The target is pancreatic delta-type ribonuclease from Rattus tiomanicus: RKPSVQDFKRQHMDPGSPPNSRPTICNQMMKRRGITKDSCKPVNTFLHESGQRVQAICSQRQMTCKTSSRKNCHKSSSTLHITDCNLKGSSKYPNCDYTTTNRQKHIIIACEGNPLVPVHYDASV

The starting antibody Fv, with each chain numbered sequentially: VH: QITLKESGPTLVKPTQTLTLTCSFSGFSLSSPDVGVGWIRQPPGKALEWLALIGWYDDNSHTTSLKTRLTISKDTSKNQVVLTMTNMDPVDTATYYCARLYLFDVSYLPVIDIWGQGTTVTVSS VL: ELVLTQPPSVSAAPGQKVTISCSGSSSSFGRLTVSWYQQLPGTAPKLLIYDNNQRPSGIPDRFSGSKSGTSATLGITGLQTGDEADYYCGTLLTFSDEVVFGGGTELTVL

Modelled complex:
Amino acid sequence: RKPSVQDFKRQHMDPGSPPNSRPTICNQMMKRRGITKDSCKPVNTFLHESGQRVQAICSQRQMTCKTSSRKNCHKSSSTLHITDCNLKGSSKYPNCDYTTTNRQKHIIIACEGNPLVPVHYDASV
Amino acid sequence: QITLKESGPTLVKPTQTLTLTCSFSGFSLSSPDVGVGWIRQPPGKALEWLALIGWYDDNSHTTSLKTRLTISKDTSKNQVVLTMTNMDPVDTATYYCARLYLFDVSYLPVIDIWGQGTTVTVSS
Amino acid sequence: ELVLTQPPSVSAAPGQKVTISCSGSSSSFGRLTVSWYQQLPGTAPKLLIYDNNQRPSGIPDRFSGSKSGTSATLGITGLQTGDEADYYCGTLLTFSDEVVFGGGTELTVL
Repeated sequence: RKPSVQDFKRQHMDPGSPPNSRPTICNQMMKRRGITKDSCKPVNTFLHESGQRVQAICSQRQMTCKTSSRKNCHKSSSTLHITDCNLKGSSKYPNCDYTTTNRQKHIIIACEGNPLVPVHYDASV
Repeated sequence: QITLKESGPTLVKPTQTLTLTCSFSGFSLSSPDVGVGWIRQPPGKALEWLALIGWYDDNSHTTSLKTRLTISKDTSKNQVVLTMTNMDPVDTATYYCARLYLFDVSYLPVIDIWGQGTTVTVSS
Repeated sequence: ELVLTQPPSVSAAPGQKVTISCSGSSSSFGRLTVSWYQQLPGTAPKLLIYDNNQRPSGIPDRFSGSKSGTSATLGITGLQTGDEADYYCGTLLTFSDEVVFGGGTELTVL
């Protein structure tokens, strides 16, 4: 299935949350955004930054993605407020249970289209 | 052509349960980027958000009304149903259903199409 | 816990310009986008502006929007008597999927 900006926004964008979100935010958001509808996704990251700031990453210099050989990735020039959601080892669908870790990190995303828009979350560094 | 229309009783008595149906056409709640929300407006007062469904199969409700509200969908009929228990005269308002849509250029979904509204009076 | 504050009323003469402000009580609004709705007397609201400054199809360019930090502004130029309406700003809280509306601004064209 082809990645889309709509999937990126649904899975990763949470500008409304404060930087140090509550420990239960991952369980709530993974469910609310439909990420755990059919299975427990092992890892997902939410970005607590404006859409404009995330979009601007696509204007940074192109680089090779960390998780593939594609060259359509771009790294943020500054750190972003993010929340890493990691599936607990004892979790079993449909009861997906996540750890919540708030971080400030640079992110790497893949961008496509004209104009370039975020379509895939690659990594944090 | 996208339309939404609210239906249900226009008069209910205090303590009764209100059931409103939103019938819509021109889009489907099987689409992952579309939702239907409910908003009310007491006479002469501001808009108040009530509930959302269809976005990701999860529901949202305003915190103060959470225990009184139930929202459900029937995707095959293009309908959303709002149920509000223990009605009180302060709940007298015009009730709107509306589509939330995430435009390609937007960063957040927005209410883009509203129904015409239905006025519900809660009185003895 | 975001509150959007609008002036209760504004007025201006036909042909003139008016602005309507929307101020957010929380820094989270600075990371969110604003939408604006026009509600003509006796009718349902209509989307005027989304994503801070975008007009949906059919909205004339005399309606404009801007946002800086936690403050947003709707601008209306070339005022017409048909612009008399209530105007609401709104935003979506992305962690709860709740829409927060401002209290509304009544525009009178004198």

All structures and effects on binding here are computed predictions, not measurements.

The first mutant combines heavy Phe103→Gly, light Phe95→Tyr and light Asp97→Leu. Phe103 grazes target Gln6 and Lys9, the Phe95 backbone hydrogen-bonds to target Asp14 and Arg32, and Asp97 rests on that arginine. In this mutant, the binder's predicted hold is far weaker, so the start remains the reference. Light Tyr95 reaches target Arg22 but loses its backbone bonds, and heavy Leu102 loses its packing. Either loss may contribute.

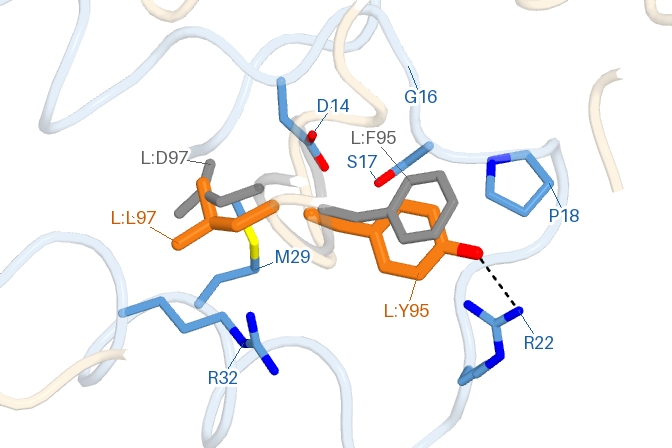
Light Phe95→Tyr and Asp97→Leu near target Asp14, Arg22 and Arg32, with old side chains gray, new ones orange and target residues blue. Only one of the repeated predictions is pictured each time, with dashes for its possible hydrogen bonds; only those that persist from model to model count as bonds in the text.

The same light swaps now accompany heavy Leu102→Glu, replacing a leucine that lies against target Gln6 and Lys9. The computed call on binding is probably unfavorable, and the reference stays. Heavy Glu102 forms a salt bridge with target Lys9, but heavy Asp104 and Ser106 lose hydrogen bonds to the same helix, which may outweigh it.

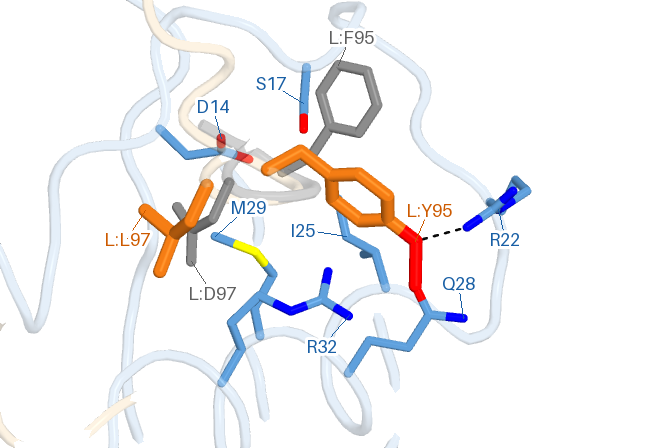
Light Phe95→Tyr and Asp97→Leu near target Ile25, Gln28, Met29 and Arg32.

Light Asp97→Ile alone changes a side chain resting on target Arg32. Relative to the reference, it makes a roughly equivalent predicted binder and is not kept. Isoleucine touches the same arginine, suggesting that a negative charge is dispensable here.

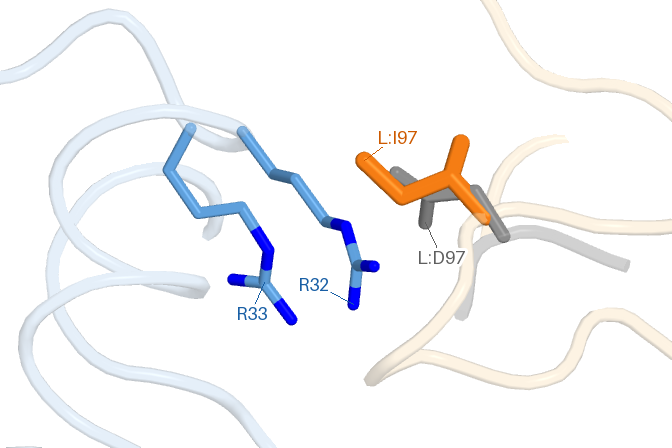
Light Asp97→Ile beside target Arg32 and Arg33.

Heavy Val105→His joins light Phe95→Tyr and Asp97→Leu; the valine only brushes target Lys9. Carrying these swaps, the binder is predicted to be stronger and becomes the reference. Heavy His105 meets target Pro115, while light Tyr95 keeps its backbone bonds and touches target Met29. The added packing may help, though this comparison cannot apportion credit.

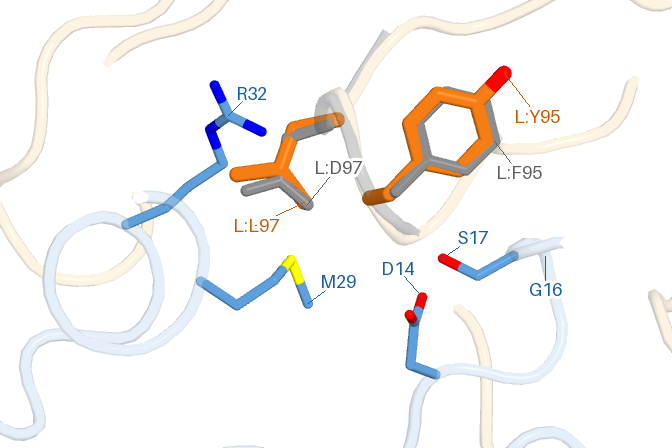
Light Phe95→Tyr and Asp97→Leu near target Asp14, Met29 and Arg32.

Next come heavy Leu102→Glu, heavy Tyr107→Phe and light Arg31→Phe. Leu102 skims target Gln6 and Lys9, Tyr107 hydrogen-bonds to target Gln55, and Arg31 bonds to the target backbone at Pro15 and Ser17. The modelled interaction loses much of its strength against the reference. No reliable pose emerges, but neither phenylalanine can make the old side-chain hydrogen bonds, a plausible cost.

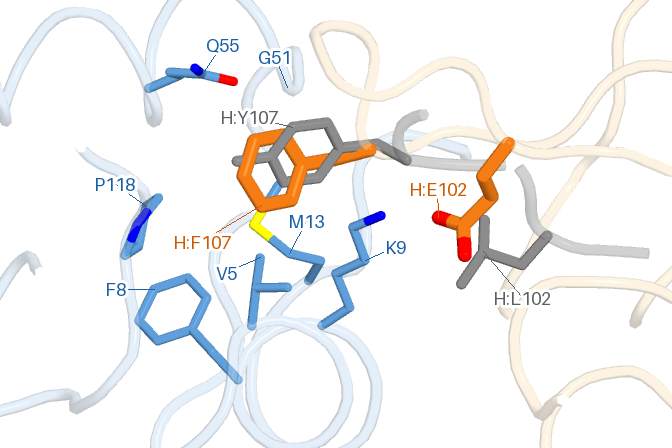
Heavy Tyr107→Phe and Leu102→Glu with target Lys9, Met13 and Gln55.

Heavy Asp58→Glu is combined with light Asn52→Thr and Thr94→Asn. Asp58 touches target Arg32, Asn52 has no lasting contact, and Thr94 hydrogen-bonds to target Asp14 and the Gly16 backbone. Predicted binding under these swaps is severely impaired. Light Asn94 makes neither bond, and heavy Lys66 approaches the like-charged target Arg32. Both are suspects, since contacts at the other swapped positions are unchanged.

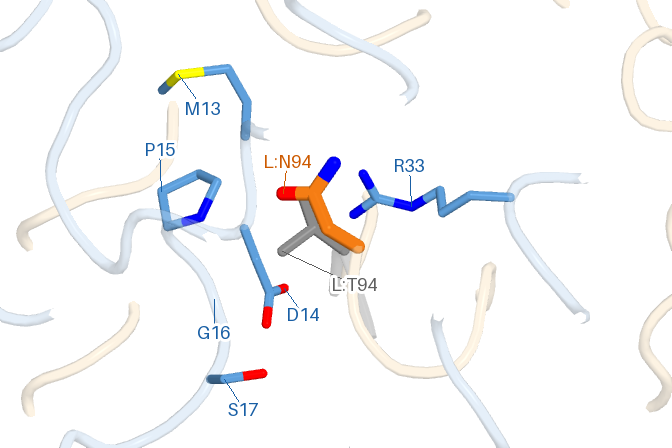
Light Thr94→Asn among target Asp14, Pro15, Gly16 and Arg33.

Light Arg31→Tyr, Thr94→Ser and Ser96→Thr are tried together. The first two positions bond to the target's Asp14–Ser17 loop, while Ser96 grazes target Arg32. In this mutant, the binder's computed hold is much weaker. Its placement is too uncertain to read contacts, so disruption at that loop is only a guess.

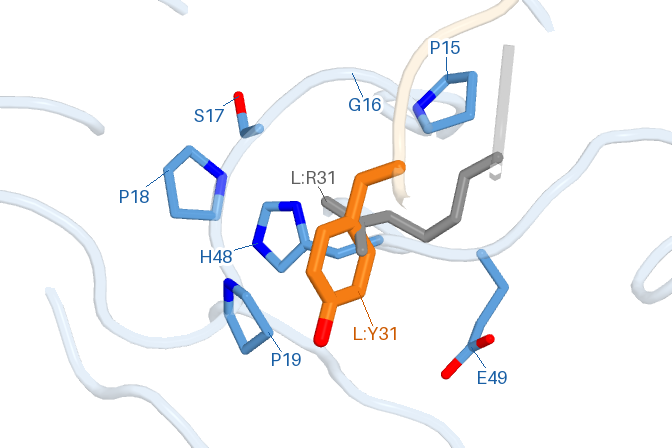
Light Arg31→Tyr with target Pro15, Ser17 and Glu49.

Light Tyr95→Asn removes a ring lying against target Met29. Evaluated for binding, the swap draws an unfavorable prediction. The backbone bonds to target Asp14 and Arg32 survive but the methionine contact goes, suggesting that the ring's packing matters in itself.

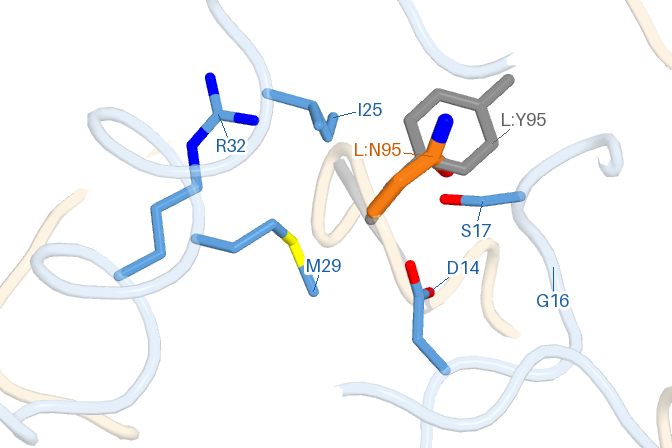
Light Tyr95→Asn near target Asp14, Met29 and Arg32.

Heavy Phe103→Gly, now alone, removes a ring that hardly reaches target Lys9. Relative to the reference, it makes a better predicted binder and is carried forward. The glycine backbone bonds to target Lys9, and heavy Asp104 regains its bond to target Gln6, perhaps because the loop bends more freely. This design differs from the first mutant only by heavy His105, so the glycine's benefit appears to depend on that neighbor.

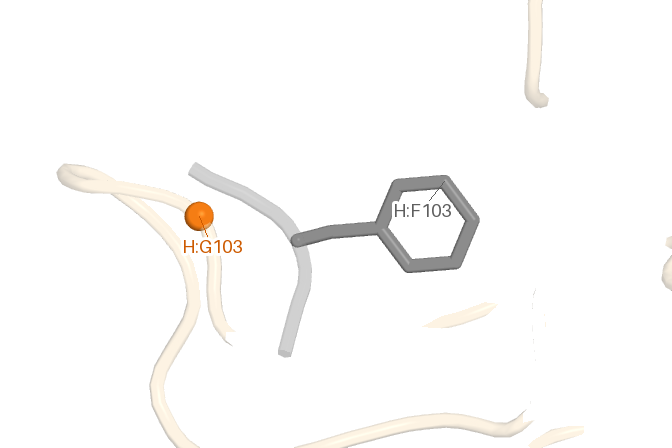
Heavy Phe103→Gly, with no target residue near enough to draw.

Heavy Tyr107→His alters a ring set against target Gly51, Gln52 and Gln55. Carrying it, the binder is expected to be far weaker than the reference. There is no dependable pose to inspect; the smaller, more polar ring may cover this helix poorly.

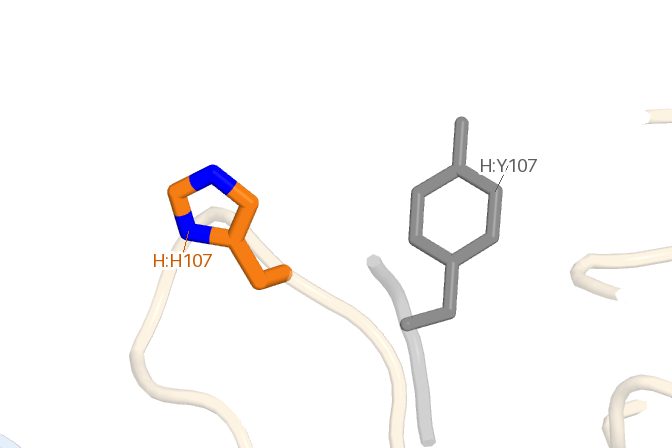
Heavy Tyr107→His, with the old binder laid onto the new pose and no target residue near enough to draw.

Light Arg31→Tyr alone replaces the arginine bonded to the backbone of target Pro15 and Ser17. The modelled interaction loses a great deal of strength against the reference. The binder shifts, and the tyrosine lies against target Pro18, Pro19 and His81. That packing apparently cannot replace arginine's hydrogen bonds.

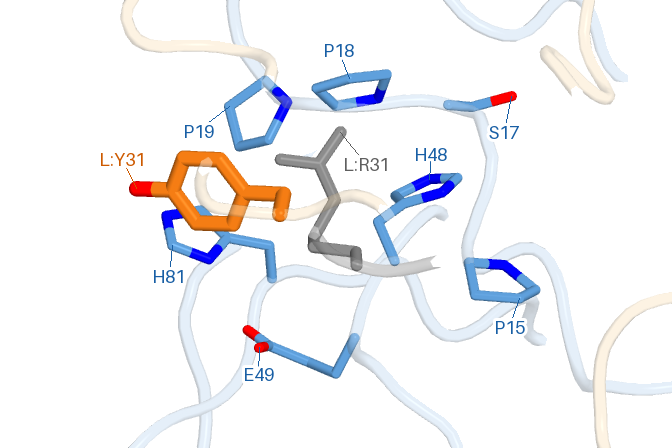
Light Arg31→Tyr among target Pro15, Ser17, Pro18, Pro19 and His81.

Light Ser28→Tyr enlarges a residue that hydrogen-bonds to the backbone of target Gly16. Predicted binding under this swap is impaired. The ring touches target Gly16, Ser17 and Pro18 without making the bond, which likely needs a hydroxyl on a short side chain.

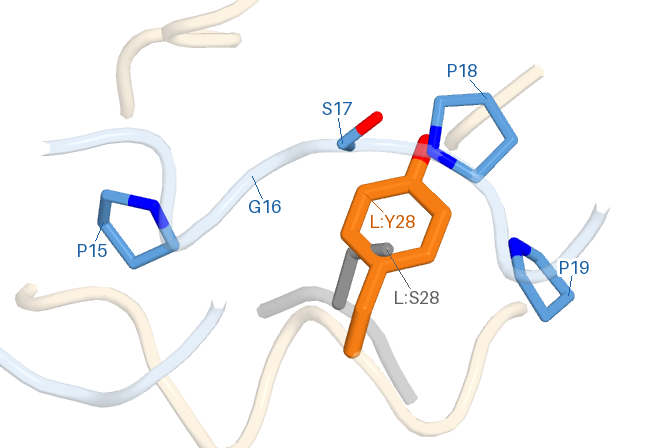
Light Ser28→Tyr beside target Gly16, Ser17 and Pro18.

Heavy Asp104→Leu replaces a side chain that touches target Val5 and hydrogen-bonds to target Gln6. In this mutant, the binder's predicted hold is slightly stronger, making it the reference. Leucine rests on target Gln6 and keeps the backbone bond to target Lys9. Heavy Asp33 now bonds to that glutamine, possibly compensating for the lost polar contact.

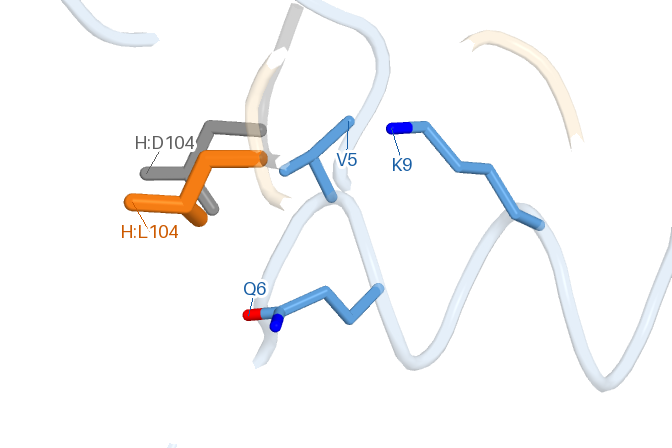
Heavy Asp104→Leu beside target Val5, Gln6 and Lys9.

Heavy Leu102→Glu comes with light Thr94→Gly and Tyr95→Phe. Leu102 now contacts target Gln6, Lys9 and Arg10, Thr94 bonds to target Asp14, Gly16 and Arg33, and the Tyr95 hydroxyl bonds to target Gln28. The computed call on binding is strongly unfavorable. No trustworthy pose results, and since each swap removes a contacting group, any could contribute.

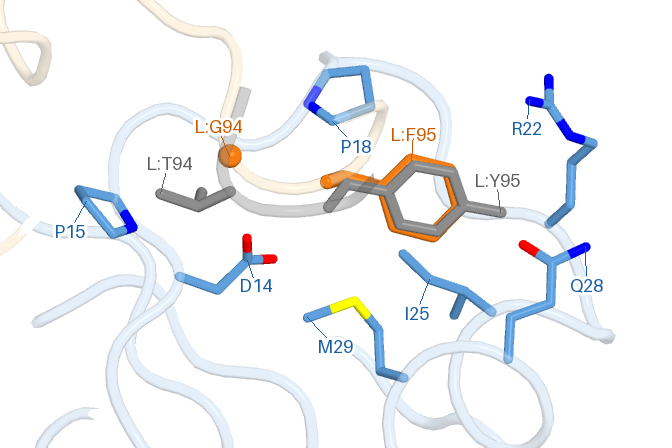
Light Tyr95→Phe and Thr94→Gly with target Asp14, Pro15, Gln28 and Met29.

Heavy Gly103→Val and Leu104→Asp accompany light Tyr95→Phe. Both heavy residues bond through their backbones to target Lys9, and the tyrosine bonds to target Gln28. Relative to the reference, the swaps make a far poorer predicted binder. Neither heavy position keeps a steady contact, whereas light Phe95 still lies on the target helix. Disturbance of the heavy loop seems the likelier cause, though it is not isolated.

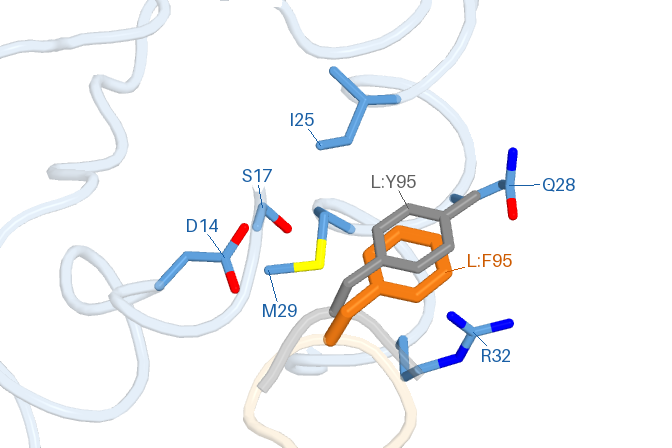
Light Tyr95→Phe near target Ile25, Gln28, Met29 and Arg32.

Light Ser28→Tyr is tried on the current reference, where serine still bonds to target Gly16. Carrying it, the binder is predicted to be weaker. Tyrosine touches target Gly16 and Pro18 but again loses the hydrogen bond, supporting a preference for serine.

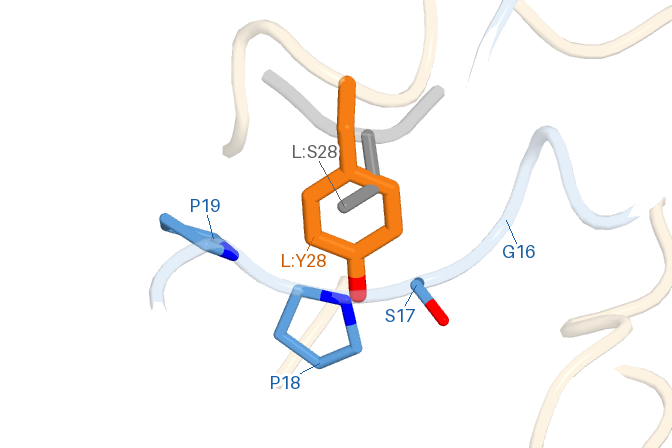
Light Ser28→Tyr near target Gly16, Pro18 and Pro19.

Light Thr94→Gly alone removes the side chain that bonds to target Asp14 and Gly16 and touches target Pro15. The computed interaction falls far below the reference in strength. Glycine makes only glancing contacts, suggesting that threonine's hydroxyl and packing anchor this target loop.

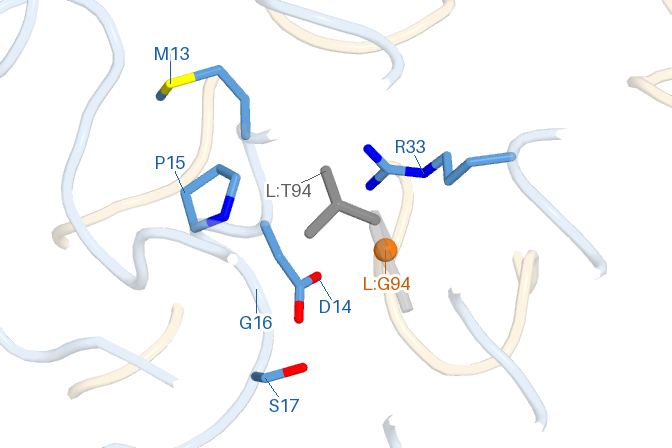
Light Thr94→Gly among target Asp14, Pro15, Gly16 and Arg33.

Light Leu32→Ser shortens a side chain covering target Pro15 and Gly16. Predicted binding under this swap is greatly impaired. Serine makes no lasting contact, so the likely cost is the loss of nonpolar cover over the proline.

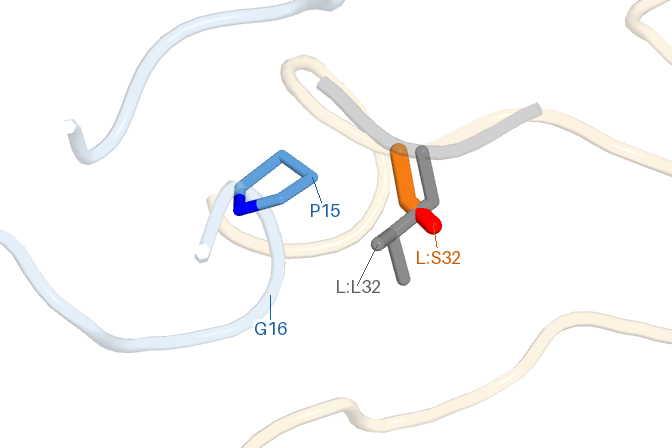
Light Leu32→Ser beside target Pro15 and Gly16.

The best design overall carries heavy Phe103→Gly, Asp104→Leu and Val105→His with light Phe95→Tyr and Asp97→Leu, and is predicted to bind far better than the start, with a confidently modelled interface: VH: QITLKESGPTLVKPTQTLTLTCSFSGFSLSSPDVGVGWIRQPPGKALEWLALIGWYDDNSHTTSLKTRLTISKDTSKNQVVLTMTNMDPVDTATYYCARLYLGLHSYLPVIDIWGQGTTVTVSS VL: ELVLTQPPSVSAAPGQKVTISCSGSSSSFGRLTVSWYQQLPGTAPKLLIYDNNQRPSGIPDRFSGSKSGTSATLGITGLQTGDEADYYCGTLLTYSLEVVFGGGTELTVL

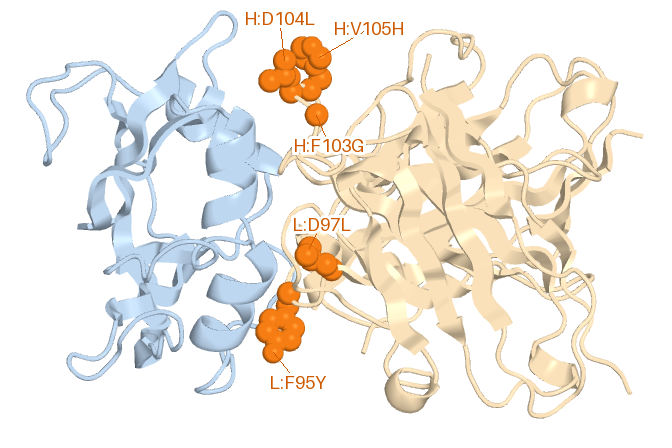
The final complex, with the target pale blue, the binder pale orange and side chains that differ from the start as orange spheres.

The predictions favor a light chain closely fitted to the target's Asp14–Ser17 loop. That means small hydroxyl side chains at light Ser28 and Thr94, a long hydrogen-bond donor at light Arg31, and a nonpolar side chain at light Leu32. An aromatic ring at light 95 suits the target helix around Met29, while light 97 appears to need no charge.

On the heavy chain, they favor a loop that offers its backbone to target Gln6 and Lys9, with Gly103 in the company of His105 and, by a small margin, Leu104. Heavy Tyr107 is preferred to histidine against target Gly51–Gln55.

They disfavor tyrosine at light 28 or 31 and smaller replacements such as light Ser32, Gly94 or Asn95. Glutamate at heavy 102 also looks unpromising despite the nearby target lysine, although it is only tested alongside other swaps.